Student: What surface does the binder cover on this YggU family protein from Eurotiales?

Tutor: An exposed strand, the loop following it and nearby helical residues. The structures and binding effects here all come from computation, not experiment.

Student: The target sequence is MSNPSSQLFRLIQNTATKHRHPKQISNKYSLQISCNVKPNASANREGIIAVGPEKVDVCVAAVPRDGEANAAVSRVFAQILKVPKSTVVVIRGLKSRDKTLCVSDLEIGSEGEEKFIQQVRQKLEEAVIKK

The 94-residue minibinder starts as MSEKDIEKLRRILEKAKRGEATLKDKGEFNNIVEDLGFDDEEKMRKYGFTKEEYEYLKRSIEKIDEMGEDALIENYEFLEFLLEKLEEFLKRNQ

Structure prediction before any mutation:
Amino acid sequence: MSNPSSQLFRLIQNTATKHRHPKQISNKYSLQISCNVKPNASANREGIIAVGPEKVDVCVAAVPRDGEANAAVSRVFAQILKVPKSTVVVIRGLKSRDKTLCVSDLEIGSEGEEKFIQQVRQKLEEAVIKK
Amino acid sequence: MSEKDIEKLRRILEKAKRGEATLKDKGEFNNIVEDLGFDDEEKMRKYGFTKEEYEYLKRSIEKIDEMGEDALIENYEFLEFLLEKLEEFLKRNQ
Repeated sequence: MSNPSSQLFRLIQNTATKHRHPKQISNKYSLQISCNVKPNASANREGIIAVGPEKVDVCVAAVPRDGEANAAVSRVFAQILKVPKSTVVVIRGLKSRDKTLCVSDLEIGSEGEEKFIQQVRQKLEEAVIKK
Repeated sequence: MSEKDIEKLRRILEKAKRGEATLKDKGEFNNIVEDLGFDDEEKMRKYGFTKEEYEYLKRSIEKIDEMGEDALIENYEFLEFLLEKLEEFLKRNQ
């Protein structure tokens, strides 16, 4: 169940393996992003269409049902967020336009989680492709 | 299907059996099954799935997709089934 005011993003601090060394806190985070993915025939139109209150609308060129849509979505977000493509995976919505992405291995600076989320939102909004 | 994907699935299975599978592992599992073409019955029959096994595979993948962070942990028997079928396919085609 998601928090209505933060349904678009969910930031989770990872913990290190707890066995044998409890309470080892990781400085790594995972960010979950809710998105709606629209297939598109044109590769030059891949990108963020809009950043809504609950979902990011994304257009990709991949054909549905052959796995390329998930890879294309991951690529779009990895490029915009400047993170390695291997750290961006689709964790829910295999056959659905409504997908949840997870970006792993993030480091949050001393400015805190709220500021980090604001920066992510700003990057996505700045990347919205023009009409 | 690459041998690297099978090794990754094997590692994911071991993590799931230990209760240690993560959402990143779930995402990597999703990548593997999409690359496999799980929703293409004809392709899956070439991998050696019977009609009954294909129905089980499809139901299981859809169930796991809808679950949260415990999806792989609670469904590691399906991961065992999938891995066994894929390893049998590789043996037949060597």

What about A21P with F38R? Both are loop positions: A21 makes no lasting contact, while F38 rests against target L94 and K95.

Tutor: Predicted affinity decreases. P21 adds no contact, R38 only grazes the target, and both salt bridges to target K95 disappear, perhaps through charge repulsion. We keep the parent sequence, our best so far, until a variant improves on it.

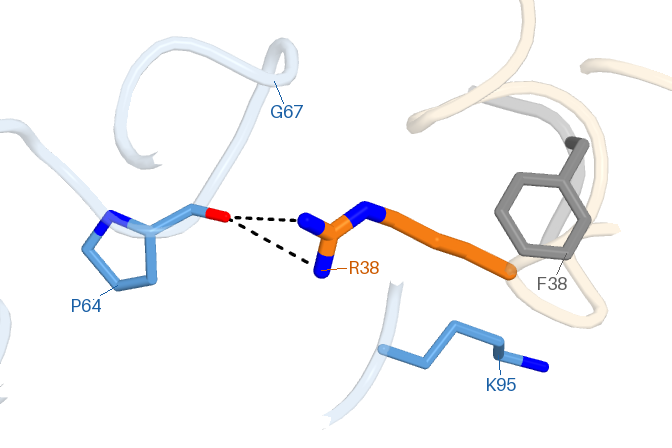
F38R near target P64, G67 and K95, with the old binder overlaid on the new pose (old side chain gray, new orange, target blue). The close-ups each come from a single predicted structure, whose polar contacts are dashed; the discussion ignores those that don't recur across predictions.

Student: And N30Q with E62A? N30, in helix 2, hydrogen-bonds to target V90's backbone and touches L94; E62, in helix 4, pairs with target K95.

Tutor: This lowers predicted affinity. Q30 retains only the L94 contact and alanine cannot form the salt bridge; either loss could matter.

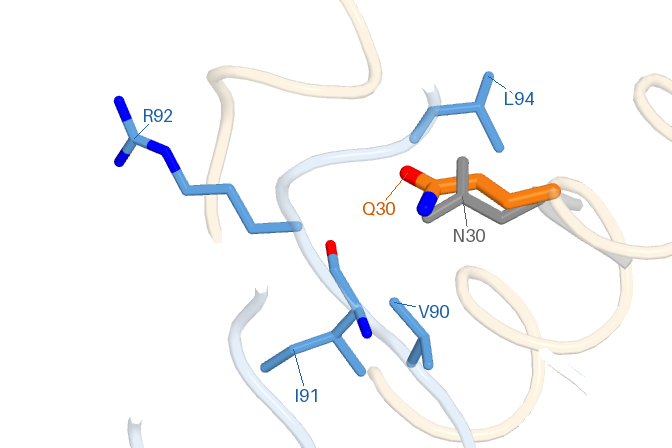
N30Q beside target V90, I91, R92 and L94.

Student: L23P with K26L? In helix 2, L23 leans on target I91 and K26 hydrogen-bonds to its backbone.

Tutor: Predicted affinity decreases. P23 shifts to target C102, and L26 touches I91 without the hydrogen bond, a plausible cost. Salt bridges to target D105 and K95 also go.

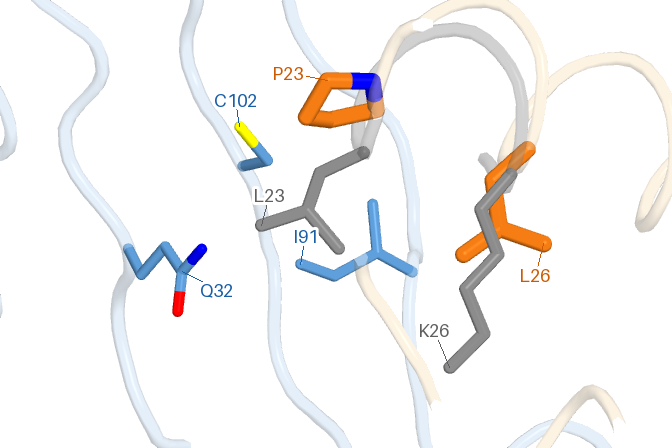
L23P and K26L with target Q32, I91 and C102.

Student: Suppose L23P accompanies N30L, replacing the asparagine bonded to target V90.

Tutor: Predicted affinity increases, making this the parent sequence. P23 stays against target I91, while L30 touches both I91 and L94, probably burying more hydrophobic surface. Binder E34 gains a salt bridge to target K95, though three others vanish.

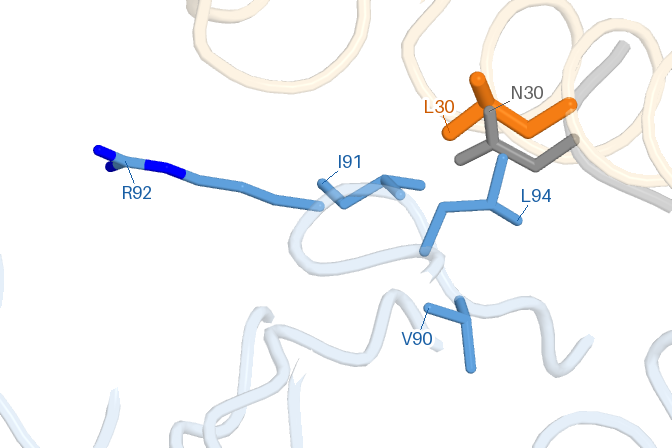
N30L facing target V90, I91, R92 and L94.

Student: K24L with E34T, in helix 2? K24 touches target S104; E34 contacts target D66, G67, L94 and K95.

Tutor: Predicted affinity is essentially unchanged, so the parent sequence stays. The short T34 hardly reaches the target, but L24 meets target V89 and binder D39 regains its K95 salt bridge, possibly compensating.

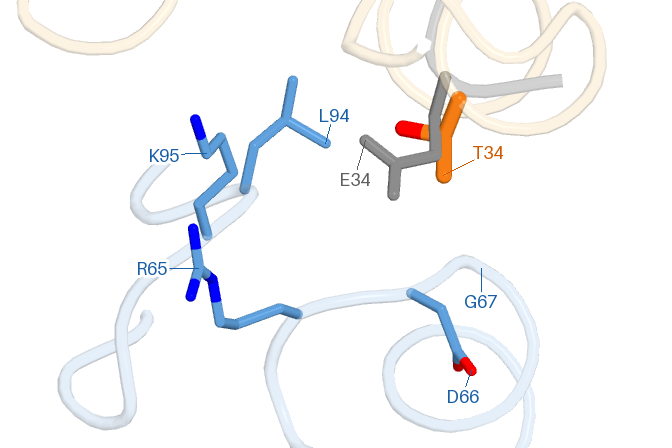
E34T near target R65, D66, G67, L94 and K95.

Student: What about K24H, at that S104 contact, with K58L, which has no steady partner from helix 4?

Tutor: Predicted affinity increases, and both substitutions carry forward. H24 lies against target T87 and V89 and hydrogen-bonds to S104, suggesting a polar ring suits this spot. L58 makes no lasting contact, but may help indirectly as D39 again pairs with target K95.

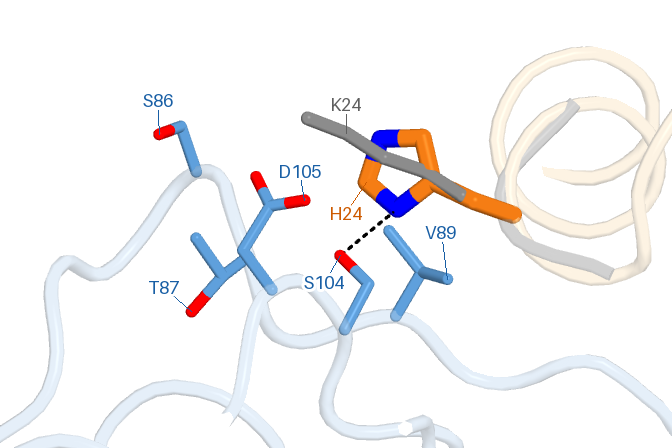
K24H among target S86, T87, V89, S104 and D105.

Student: H24K with L30N? That replaces the ring by target S104 and the leucine spanning target I91 and L94.

Tutor: Predicted affinity decreases sharply. K24 merely brushes target S86 and V89. N30 hydrogen-bonds to the strand's backbone, apparently too little to offset the lost packing.

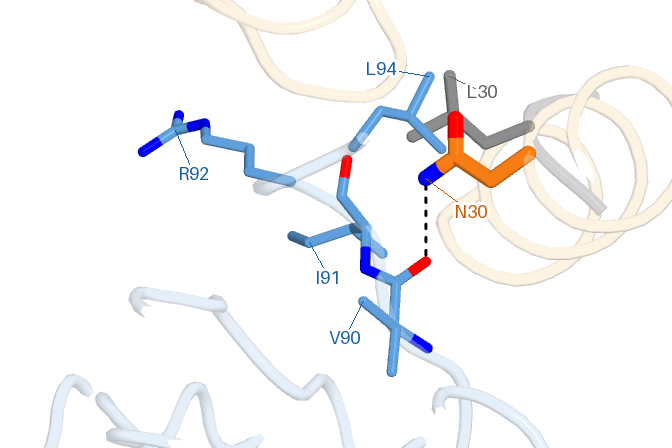
L30N alongside target V90, I91, R92 and L94.

Student: E28Q with L30V? E28, in helix 2, skims target V89, while L30 covers I91 and L94.

Tutor: There is a large decrease in predicted affinity. Q28 remains peripheral, and valine seems too short to bridge those hydrophobic side chains.

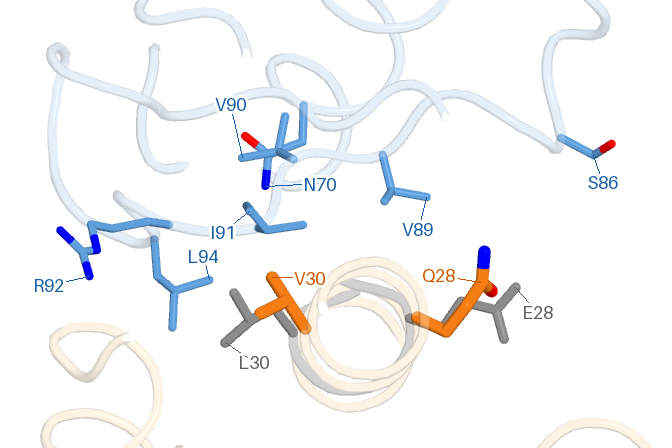
L30V and E28Q with target N70, S86, V89 and the V90 to L94 stretch.

Student: D35E with D65Y? D35, in helix 2, grazes target D66. D65, in helix 4, nestles against target R92, G93 and L94, hydrogen-bonding to the backbone of the latter two.

Tutor: Predicted affinity decreases steeply, and no reliable binding arrangement emerges. Tyrosine may be too bulky for that loop, but there are no trustworthy contacts to check.

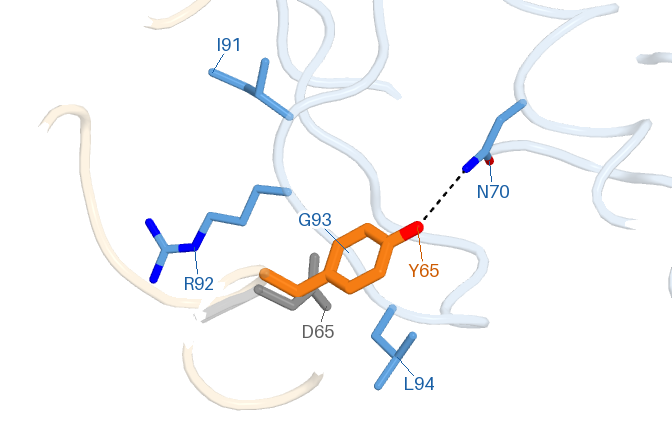
D65Y with target N70, I91, R92, G93 and L94.

Student: And D65V at that loop, with E66Q, whose glutamate just reaches target R92?

Tutor: Again predicted affinity decreases greatly, leaving the binder's placement uncertain. Valine's side chain cannot accept hydrogen bonds, a likely contributor.

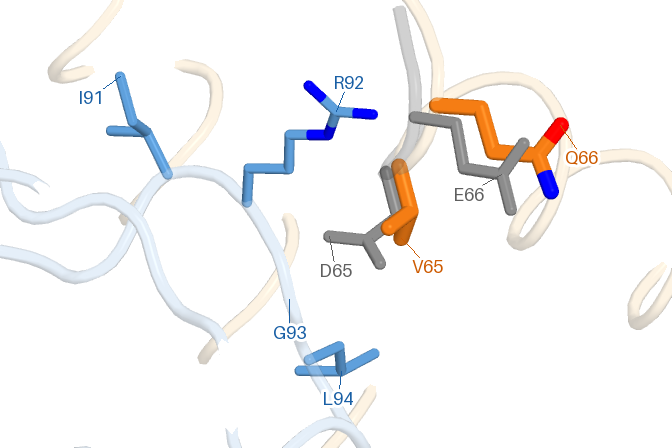
D65V and E66Q, overlaid on the earlier design's pose, by target I91, R92, G93 and L94.

Student: K26R with E34Q? K26 touches and hydrogen-bonds to target I91. E34 touches target L94, hydrogen-bonds to G67 and N70, and pairs with K95.

Tutor: The decrease in predicted affinity is large. R26 keeps the backbone bond but brings positive charge close to target R92, and Q34 loses its polar contacts. Either could be responsible.

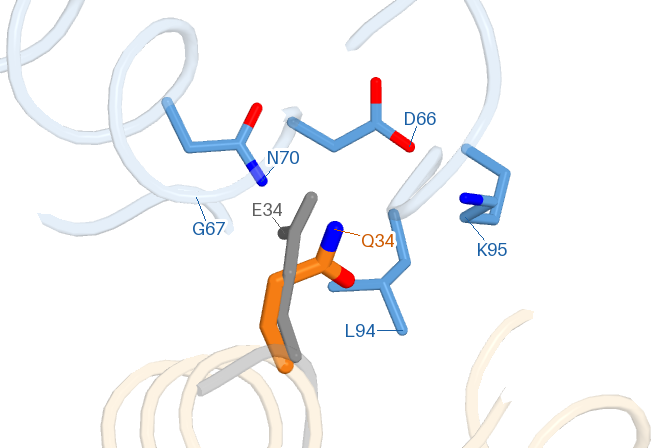
E34Q near target D66, G67, N70, L94 and K95.

Student: H24K with G27A? H24 sits against target T87, V89 and S104; G27, in helix 2, skims target V89 through I91.

Tutor: Predicted affinity decreases substantially. K24 loses the ring's contacts. A27 meets V89, but L30 leaves I91, so the added methyl may push the helix away.

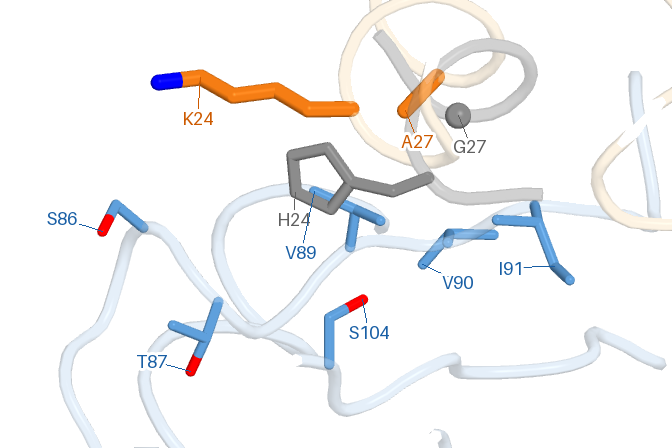
H24K and G27A with target S86, T87, V89, V90, I91 and S104.

Student: L30F with E34Q? L30 spans target I91 and L94, and E34 bonds to target G67, N70 and K95.

Tutor: Predicted affinity increases, giving a new parent sequence. F30 touches the same pair, probably covering it more fully. Q34 still contacts G67 and L94 and hydrogen-bonds to N70, so its charge seems dispensable here. Neither substitution's contribution is isolated.

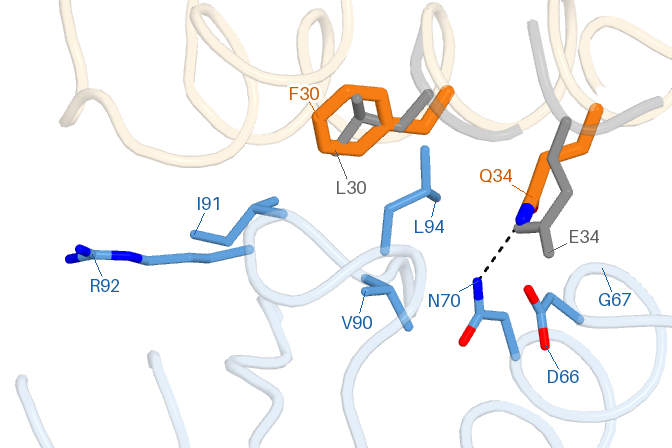
E34Q and L30F against target D66, G67, N70, V90, I91, R92 and L94.

Student: D65E with E69K? D65 holds the backbone of target G93 and L94; E69, in a loop, brushes target I12 and Q32.

Tutor: Predicted affinity decreases. K69 has no steady partner. E65 keeps both hydrogen bonds, but its extra length may displace the binder: P23 leaves target I91, and Q34 and F38 leave L94.

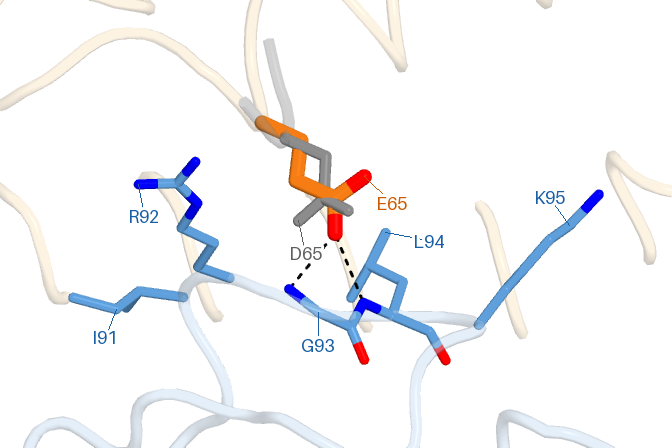
D65E beside target I91, R92, G93, L94 and K95.

Student: H24K with Q34E? H24 hydrogen-bonds to target S104, and Q34 to target N70.

Tutor: Predicted affinity decreases sharply, although K24 forms a salt bridge with target D105. E34 preserves glutamine's contacts, so losing histidine's fit is the likelier cause.

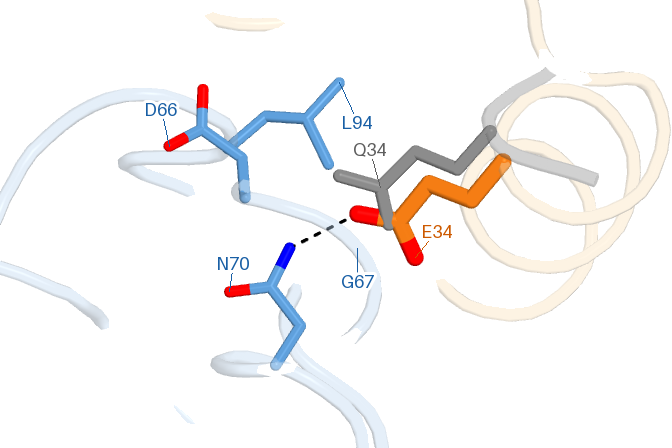
Q34E near target D66, G67, N70 and L94.

Student: K26R with I61A? K26 bonds to target I91's backbone; I61, in helix 4, grazes target L94.

Tutor: A large decrease in predicted affinity follows. A61 still grazes L94, while R26 again approaches target R92. Repulsion would fit both arginine variants, though removing isoleucine could also loosen the binder's fold.

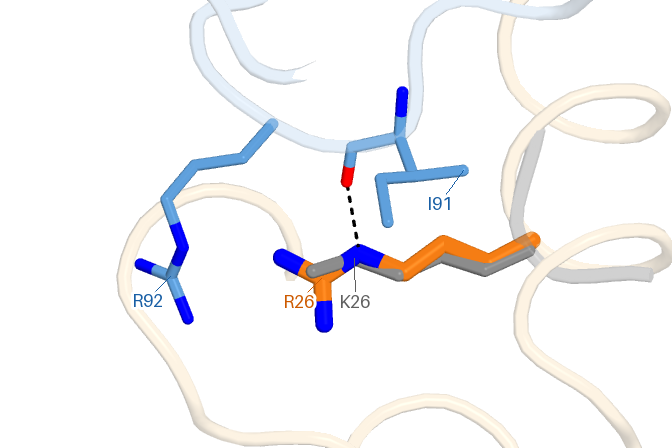
K26R next to target I91 and R92.

Student: D65S with E66D? D65 fits against the target's R92 to L94 stretch, and E66 makes a backbone hydrogen bond with R92.

Tutor: Predicted affinity decreases greatly. Both positions keep their hydrogen bonds, but the smaller, neutral S65 loses aspartate's snug fit, and Q34 releases target N70. Hydrogen bonding alone seems insufficient here.

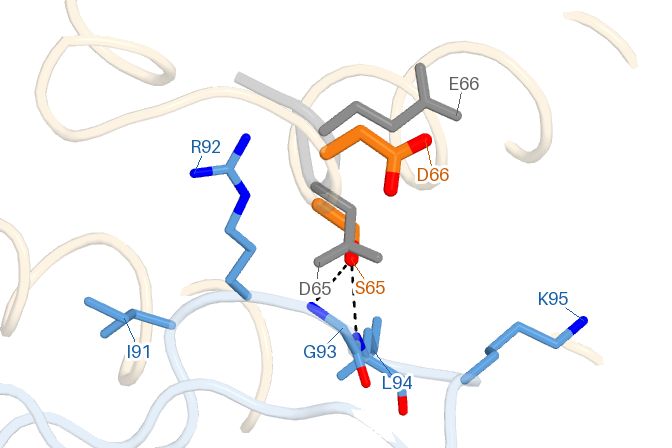
D65S and E66D with target I91, R92, G93, L94 and K95.

Student: Which design is best overall?

Tutor: The one carrying L23P, K24H, N30F, E34Q and K58L. Its interface is confidently modelled, and its predicted affinity is far above the starting design's.

Its sequence is MSEKDIEKLRRILEKAKRGEATPHDKGEFFNIVQDLGFDDEEKMRKYGFTKEEYEYLLRSIEKIDEMGEDALIENYEFLEFLLEKLEEFLKRNQ

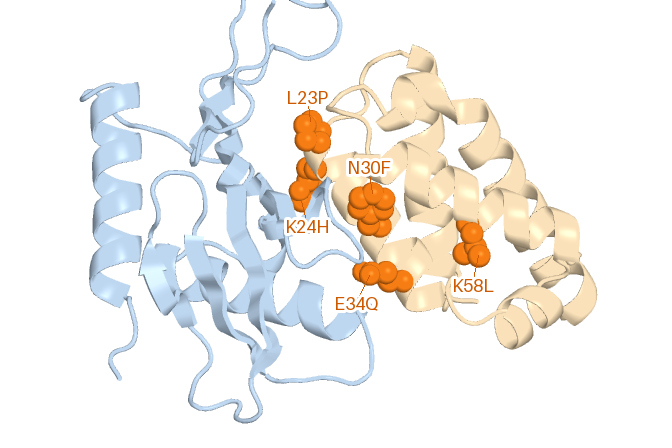
The final complex, target pale blue and binder pale orange, with side chains that differ from the start as orange spheres.

Student: So what does this target want from a binder?

Tutor: The predictions favor hydrophobic cover for target I91 and L94: phenylalanine or leucine at binder position 30, flanked by P23 and F38. Around that, they favor histidine at 24 against target T87, V89 and S104, lysine at 26 for I91's backbone, and aspartate at 65 for the backbone of G93 and L94. Position 34 is more tolerant, with glutamine or glutamate reaching target N70, while binder D39 pairs with target K95.

Since substitutions came in pairs, the warnings are inferences. The predictions argue against returning to lysine at 24, short or polar side chains at 30, arginine at 26 or 38 near the target's positive charges, and replacing D65.